# Changing a nanobody against a Bacillaceae tRNA methyltransferase

The target is a tRNA methyltransferase from Bacillaceae, or possibly one domain of it.

Target sequence: MKLIQNMVNYKVNIITGAELFKYARQFNVKISREDAEKIADYVRGKQLDIFDDEARSKALKDIAKITSPLTAKEINRVFVLLAK

Starting nanobody, numbered sequentially rather than by an antibody scheme: QVQLQESGGGLVQPGGSLRLSCAASGFLFRASILYWVRQAPEKGLEWVSTIITFFGQIYYKDSVKGRFTVSRDNAKNTLYLQMNSLKPEDAAQYYCAKFHFGSGGNDDDDGYSDYRGQGTQVTVSS

Predicted complex (target, then binder):
């Protein structure tokens, strides 16, 4: 349902580093507070569609560059948990 | 396998209240996207509310804001819909559903391919 995807994309585009860090810890997703803030800053205002494969892949590559490949893997695990 | 079971429907007078329950199993409840939809006779499915359990983010259809409240009990893997100030237009079969992305790549029909239960009937007398 496109409506549900839009709601998820909206939340992702406004998430704070504090929120991301808090929720990642709750699900044993190992992301530092510093990396969580970098990721939140990266996604803010981009209107990223995480359900578009090309857009998601580019975002993960960019996240790997600004944090690390391991952190980008952890972020992809969050998407898989939510969507699959 | 994903299973959802709705309960708590019934007959109420206008202005009355009901609490629907959705018992869930077969997936990680605390990291999911769940939603309520309803269907009146000879009508299509109408979205009511969504919860993104990972973030604790809840969305409501404008016409139910302030009257309906979504909540959950993570220990019981159960989603709730508290319905207050019920109106005749709220009468419907109510379903809870689990969002699923990427099944067959059909974006415009994902909500209808999502997992849902058998529904529970809400009837408002008037």
């Amino acid at each position: 349902m496109k409506l549900i995807q839009n709601m998820v994309n909206y939340k992702v585009n406004i998430i704070t580093g504090a929120e991301l860090f808090k929720y990642a810890r709750q699900f044993n997703v190992k992301i530092s507070r510093e990396d969580a803030e970098k990721i939140a800053d990266y996604v803010r205002g981009k209107q990223l569609d995480i359900f578009d494969d090309e857009a998601r892949s580019k975002a993960l590559k960019d996240i790997a560059k600004i944090t690390s490949p391991l952190t980008a893997k952890e972020i992809n695990r969050v998407f898989v948990l939510l969507a699959k | 396998q994903v299973q959802l079971q709705e309960s708590g429907g019934g007959l109420v007078q206008p202005g009355g209240s009901l609490r629907l329950s959705c018992a869930a199993s077969g997936f990680l409840f605390r990291a999911s996207i769940l939603y309520w939809v309803r269907q009146a006779p000879e009508k299509g499915l109408e979205w009511v509310s969504t919860i993104i359990t990972f973030f604790g983010q809840i969305y409501y259809k404008d016409s139910v804001k302030g009257r309906f409240t979504v909540s959950r009990d993570n220990a019981k893997n159960t989603l709730y819909l508290q319905m207050n100030s019920l109106k005749p237009e709220d009468a419907a079969q109510y379903y809870c559903a689990k969002f699923h992305f990427g099944s067959g790549g059909n974006d415009d029909d994902d909500g209808y391919s999502d997992y849902r239960g058998q529904g529970t009937q809400v009837t408002v007398s008037s």

Every structure and binding effect here is computed, not measured.

## 1. A31L and Y35D

The predicted effect of A31L and Y35D on binding is strongly negative. Originally, A31 rests against target F27 and Y35 against target I4, but the variant cannot be placed reliably. A plausible cause is aspartate's charge beside the nonpolar I4. The starting nanobody remains the template, the best design so far.

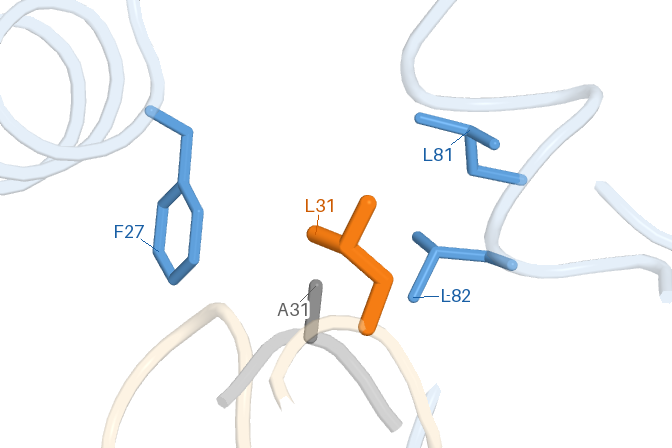
A31L near target F27, L81 and L82, with the old side chain gray, the new one orange and target residues blue. The close-ups each come from a single predicted structure, whose polar contacts are dashed; the description keeps to bonds found in a majority of the models.

## 2. A31L and F101Y

Were the binder to take on A31L and F101Y, the expected result would be little change in binding. L31 reaches beyond target F27 to L81 and L82, while Y101 adds hydrogen bonds to target D53 and the F51 backbone. Losses may offset these gains: binder F54 leaves target L82, and binder Q57 loses its hydrogen bond to target K11. Neither change is kept.

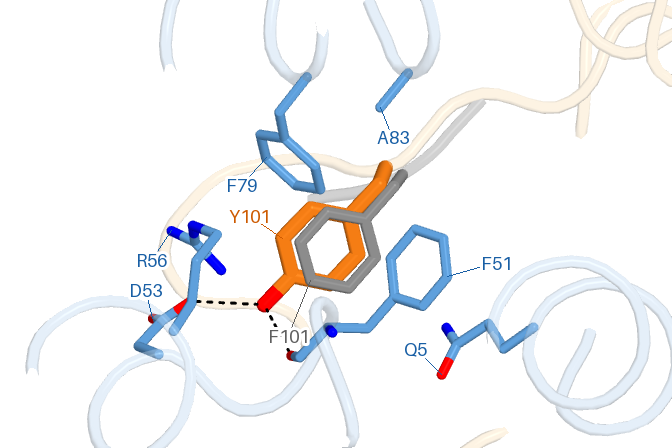
F101Y among target F51, D53, F79 and A83.

## 3. A31R, Y35V, T50S and Y59R

Together, A31R, Y35V, T50S and Y59R are predicted to make the binder far inferior to the template. No dependable complex emerges. The original residues cover target F27, I4, M7 and Y10, so adding charges and shrinking side chains probably suits this largely nonpolar surface poorly.

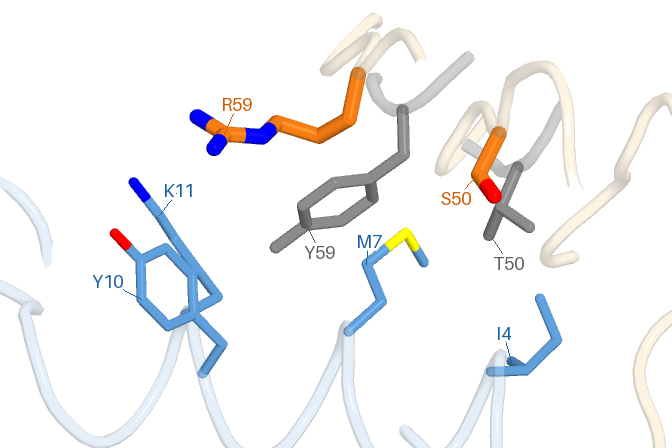
Y59R and T50S beside target I4, M7, Y10 and K11.

## 4. L28I and T50Q

The L28I and T50Q variant is predicted to bind worse. Binder position 28 only grazes target L81 either way. Q50 keeps threonine's contacts with target I4 and M7 and adds a hydrogen bond to the I4 backbone. The contacts do not explain the loss, though burying a longer polar side chain may be costly.

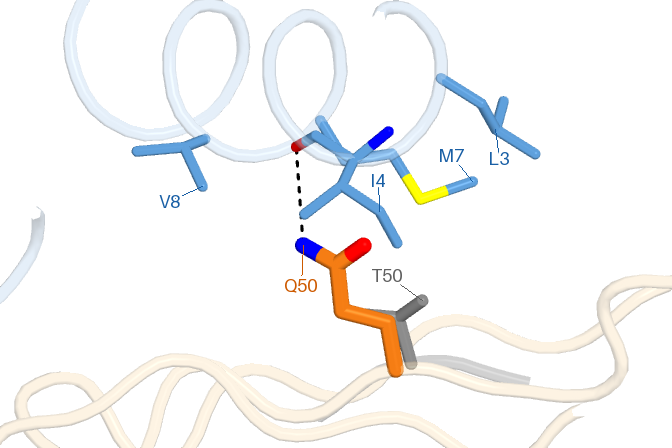
T50Q with target L3, I4, M7 and V8.

## 5. A31W, Y59L, F99V and G111V

The computed effect of A31W, Y59L, F99V and G111V on binding is strongly negative. With no trustworthy model of the complex, the cause is uncertain. Tryptophan may crowd target F27, or valine may fail to fill F99's place against target I4, Q5 and F51.

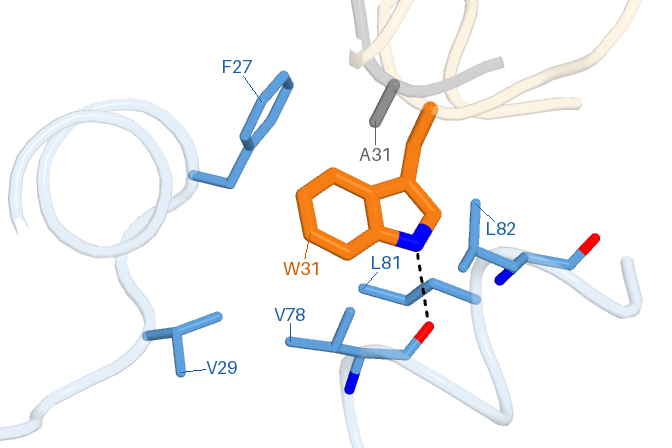
A31W near target F27, V78, L81 and L82.

## 6. L28R, A31L, H100V and F101Y

With L28R, A31L, H100V and F101Y, predicted binding would stay about the same. Binder positions 28 and 100 remain peripheral, L31 adds target L81, and Y101 hydrogen bonds to target D53 and the F51 backbone. As in variant 2, the binder gives up F54's contact with target L82 and Q57's bond to target K11. The template stands.

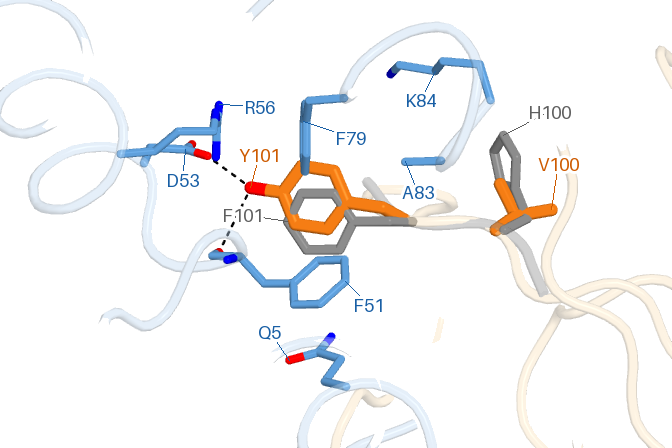
F101Y and H100V near target F51, D53, A83 and K84.

## 7. R30V and D110T

In modelled binding, R30V and D110T leave the binder on par with the template. Valine leans on target F27 as arginine does, suggesting that this contact needs no charge. Binder position 110 loses only a faint contact with target M1. Neither change carries forward.

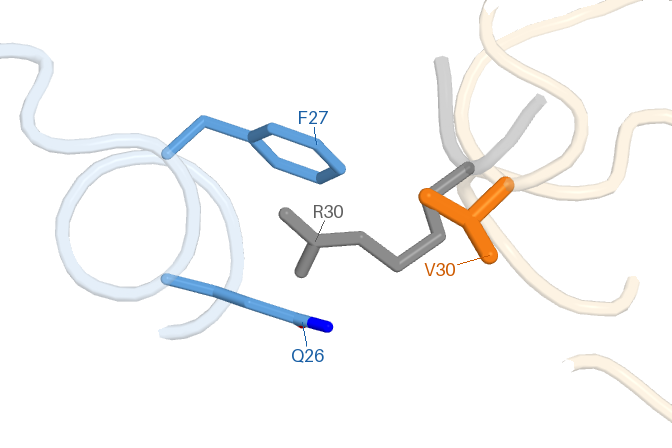
R30V beside target Q26 and F27.

## 8. I33V and Y35R

The I33V and Y35R variant is expected to bind far worse. In the template, I33 meets target V8 and L82, and Y35 meets target I4. The variant finds no convincing fit. As with Y35D, a charge beside I4 is a likely problem, although neither change is tested alone.

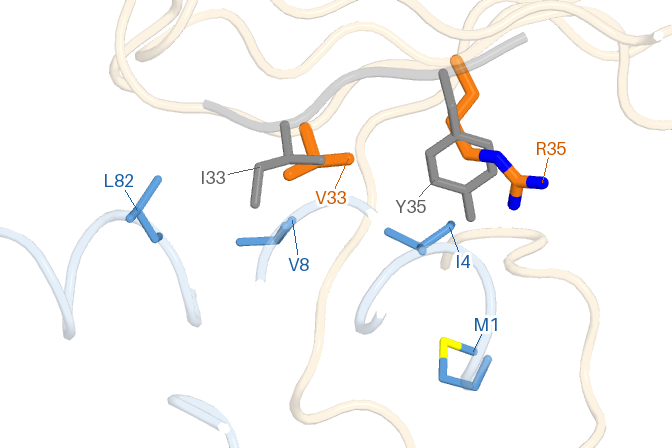
I33V and Y35R with target M1, I4, V8 and L82.

## 9. L28V and Y59L

The predicted effect of L28V and Y59L is neutral. L59 still touches target M7, but loses tyrosine's hydrogen bond to that residue's backbone and its contact with target Y10. Other contacts slip too, perhaps balanced by binder I52 reaching target M7 and binder F55 reaching target V12 and L82. The template is unchanged.

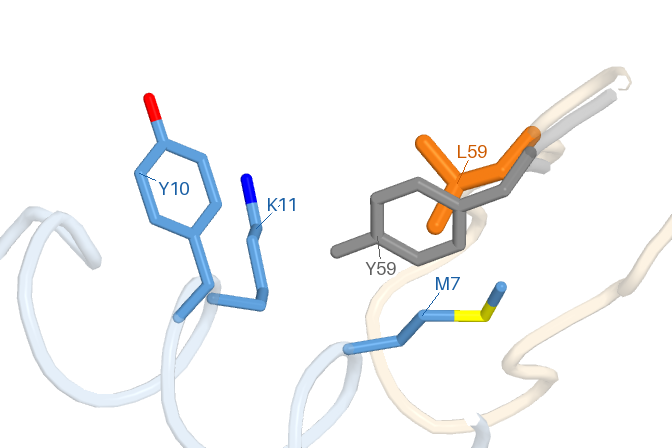
Y59L beside target M7, Y10 and K11.

## 10. A31L, F99W, H100V and F101Y

Were the binder to adopt A31L, F99W, H100V and F101Y, computed binding would hardly change. L31 trades target F27 for L81 and L82, W99 keeps phenylalanine's partners, V100 meets target K84, and Y101 bonds to the target's F51 backbone. Binder F54 again loses target L82, possibly cancelling any gain. None of these changes is retained.

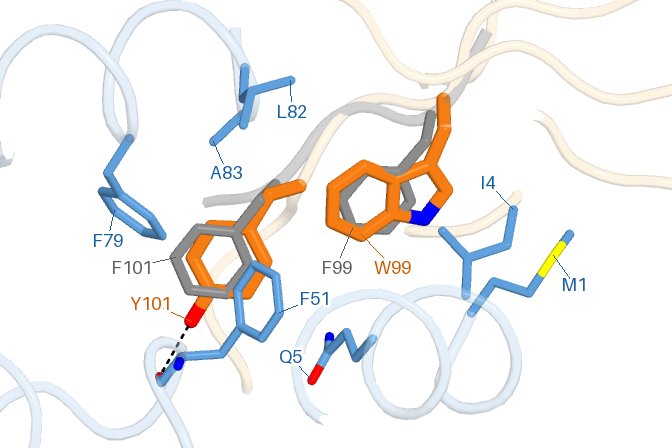
F101Y and F99W among target I4, Q5, F51 and A83.

## 11. R30K, Y35L, F54L and F99W

R30K, Y35L, F54L and F99W are predicted to make the binder superior to the template. L35 keeps a nonpolar contact with target I4, and W99 sets a larger ring against target I4, Q5 and F51. K30 lets go of target F27, while L54 retains F27 but loses close contact with target Y23, V78 and L82.

A snugger fit around target I4 might outweigh those losses, but no single change can take the credit. This variant becomes the template.

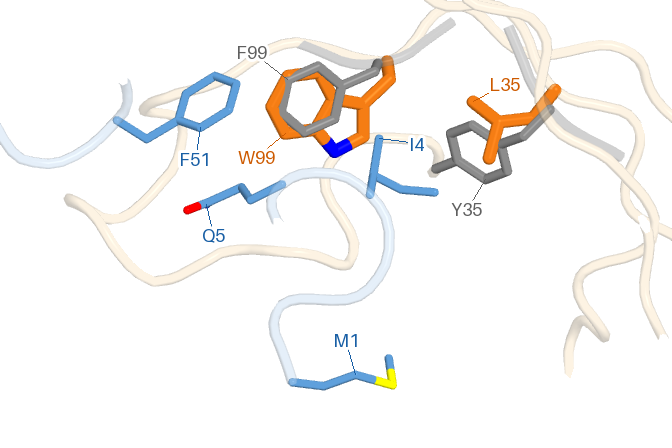
F99W and Y35L with target M1, I4, Q5 and F51.

## 12. A31L and I33V

The A31L and I33V variant binds better, according to the prediction. Where alanine reaches only target F27, L31 spans the hydrophobic patch of F27, L81 and L82. The smaller V33 releases target V8 but holds L82. Earlier variants containing A31L show no gain, so any benefit from it may depend on its neighbours. Both changes join the template.

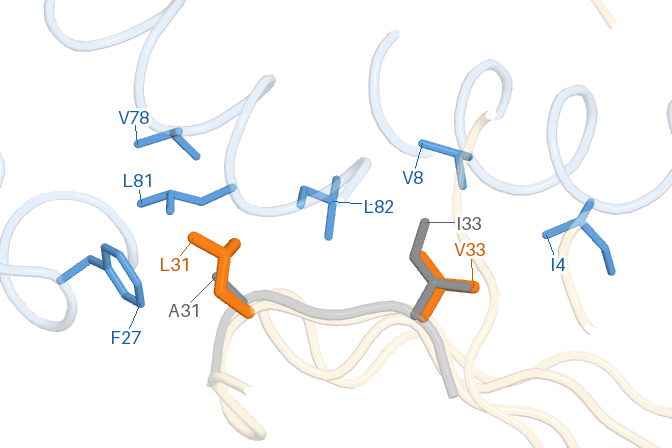
A31L and I33V near target V8, F27, L81 and L82.

## 13. Y59I, W99V, F101K and N106W

The modelled effect of Y59I, W99V, F101K and N106W on binding is strongly negative. The variant has no reliable bound arrangement. It removes the binder's rings at 99 and 101 from target Q5 and F51, and the ring at 59 from target M7 and Y10, probably stripping away too much packing surface.

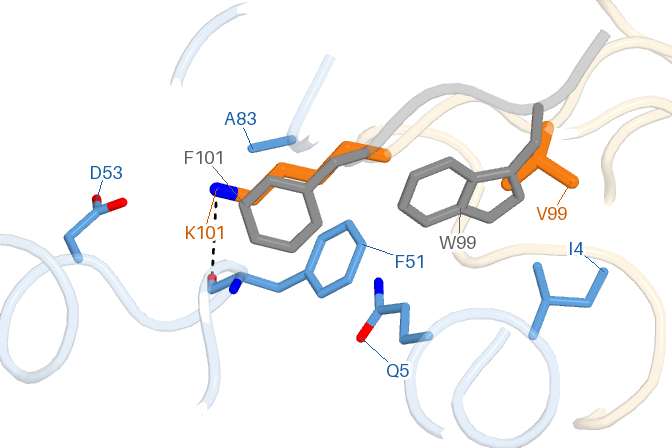
F101K and W99V near target I4, Q5, F51 and A83.

## 14. L31A, Q57S, W99F and S113G

Taking on L31A, Q57S, W99F and S113G would bring a large predicted loss of binding. Binder positions 31 and 33 both lose target L82, although binder L54 picks it up. S57 scarcely reaches target K11, F99 keeps tryptophan's partners and adds target M1, and binder position 113 makes no lasting contact. The smaller side chains plausibly leave a looser interface.

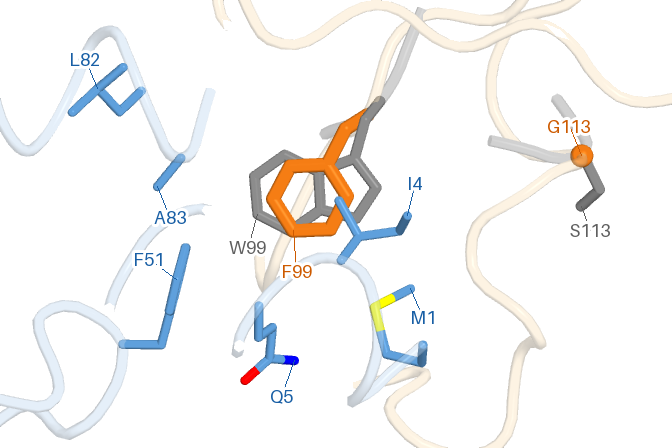
W99F and S113G, shown with target M1, I4, Q5 and F51.

## 15. W99F, H100V, F101Y and D107N

In predicted binding, W99F, H100V, F101Y and D107N make the binder inferior to the template. F99 and Y101 keep their predecessors' partners, with no extra hydrogen bond from tyrosine this time. Binder L31 and V33 both lose target L82. That loss, or the smaller ring at 99, may outweigh regained contacts with target V8 and K11.

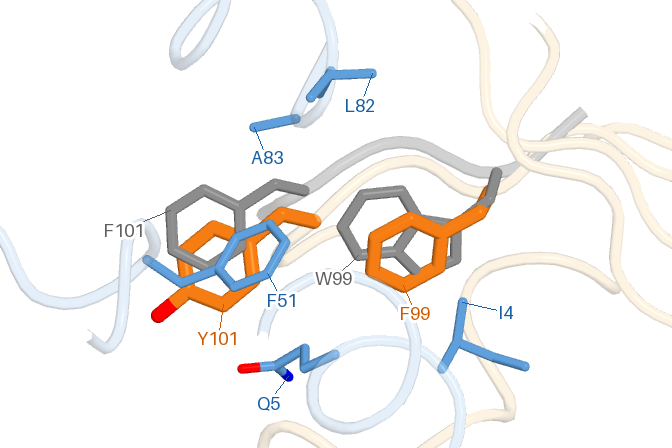
W99F and F101Y among target I4, Q5, F51, L82 and A83.

## 16. L54F, Q57D, H100V and D108N

The L54F, Q57D, H100V and D108N variant is computed to bind far worse. Yet F54 sits more closely against target Y23, F27 and V78, D57 forms a salt bridge with target K11, and V100 meets target K84. The visible loss is D108's hydrogen bond to the target's M1 backbone. These contacts do not readily explain so large a drop.

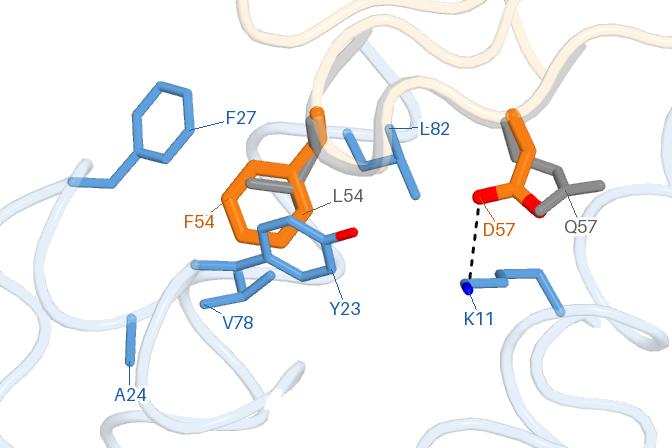
L54F and Q57D with target K11, Y23, F27 and V78.

## 17. F55W and S103P

The expected effect of F55W and S103P on binding is negative. W55 stays against target K11 and Y23, but loses target I15 and the hydrogen bond from its own backbone to Y23. Binder Q57 also leaves K11. The larger ring may fit poorly, though P103, which has no steady target contact, could alter its loop's shape.

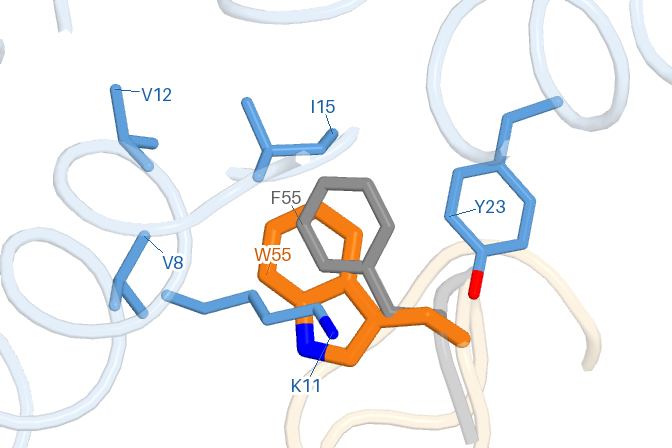
F55W among target K11, V12, I15 and Y23.

## What this target wants

The best design is variant 12, carrying R30K, A31L, I33V, Y35L, F54L and F99W. It is predicted to bind far better than the start, with moderate confidence in the modelled interface.

Final sequence: QVQLQESGGGLVQPGGSLRLSCAASGFLFKLSVLLWVRQAPEKGLEWVSTIITLFGQIYYKDSVKGRFTVSRDNAKNTLYLQMNSLKPEDAAQYYCAKWHFGSGGNDDDDGYSDYRGQGTQVTVSS

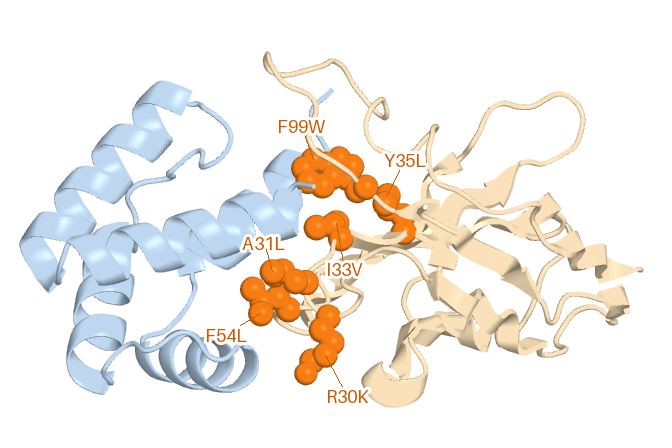
The final complex, with the target pale blue, the binder pale orange and side chains that differ from the start as orange spheres.

The predictions favor a mostly hydrophobic binding face. Aliphatic L31 and V33 cover the target's F27, L81 and L82 patch, and L35 meets target I4. Binder W47, T50, I52 and Y59 line the target helix from L3 to Y10. Aromatic rings suit binder positions 99 and 101 beside target Q5 and F51, with tryptophan at 99 in both improved designs. Phenylalanine suits position 55, against target K11, I15 and Y23.

Hydrogen bonds supplement this packing, linking binder Y59, K98, F101 and D108 to the target backbone at M7, K84, A83 and M1, respectively. The one from Y59 appears dispensable.

The predictions disfavor variants with a charge at binder position 35, glutamine at 50, tryptophan at 55 or valine at 99, though each comes with other changes. Extra hydrogen bonds or a salt bridge do not reliably improve predicted binding. What fares best is a set of nonpolar side chains sized to fit together on the target's hydrophobic patches.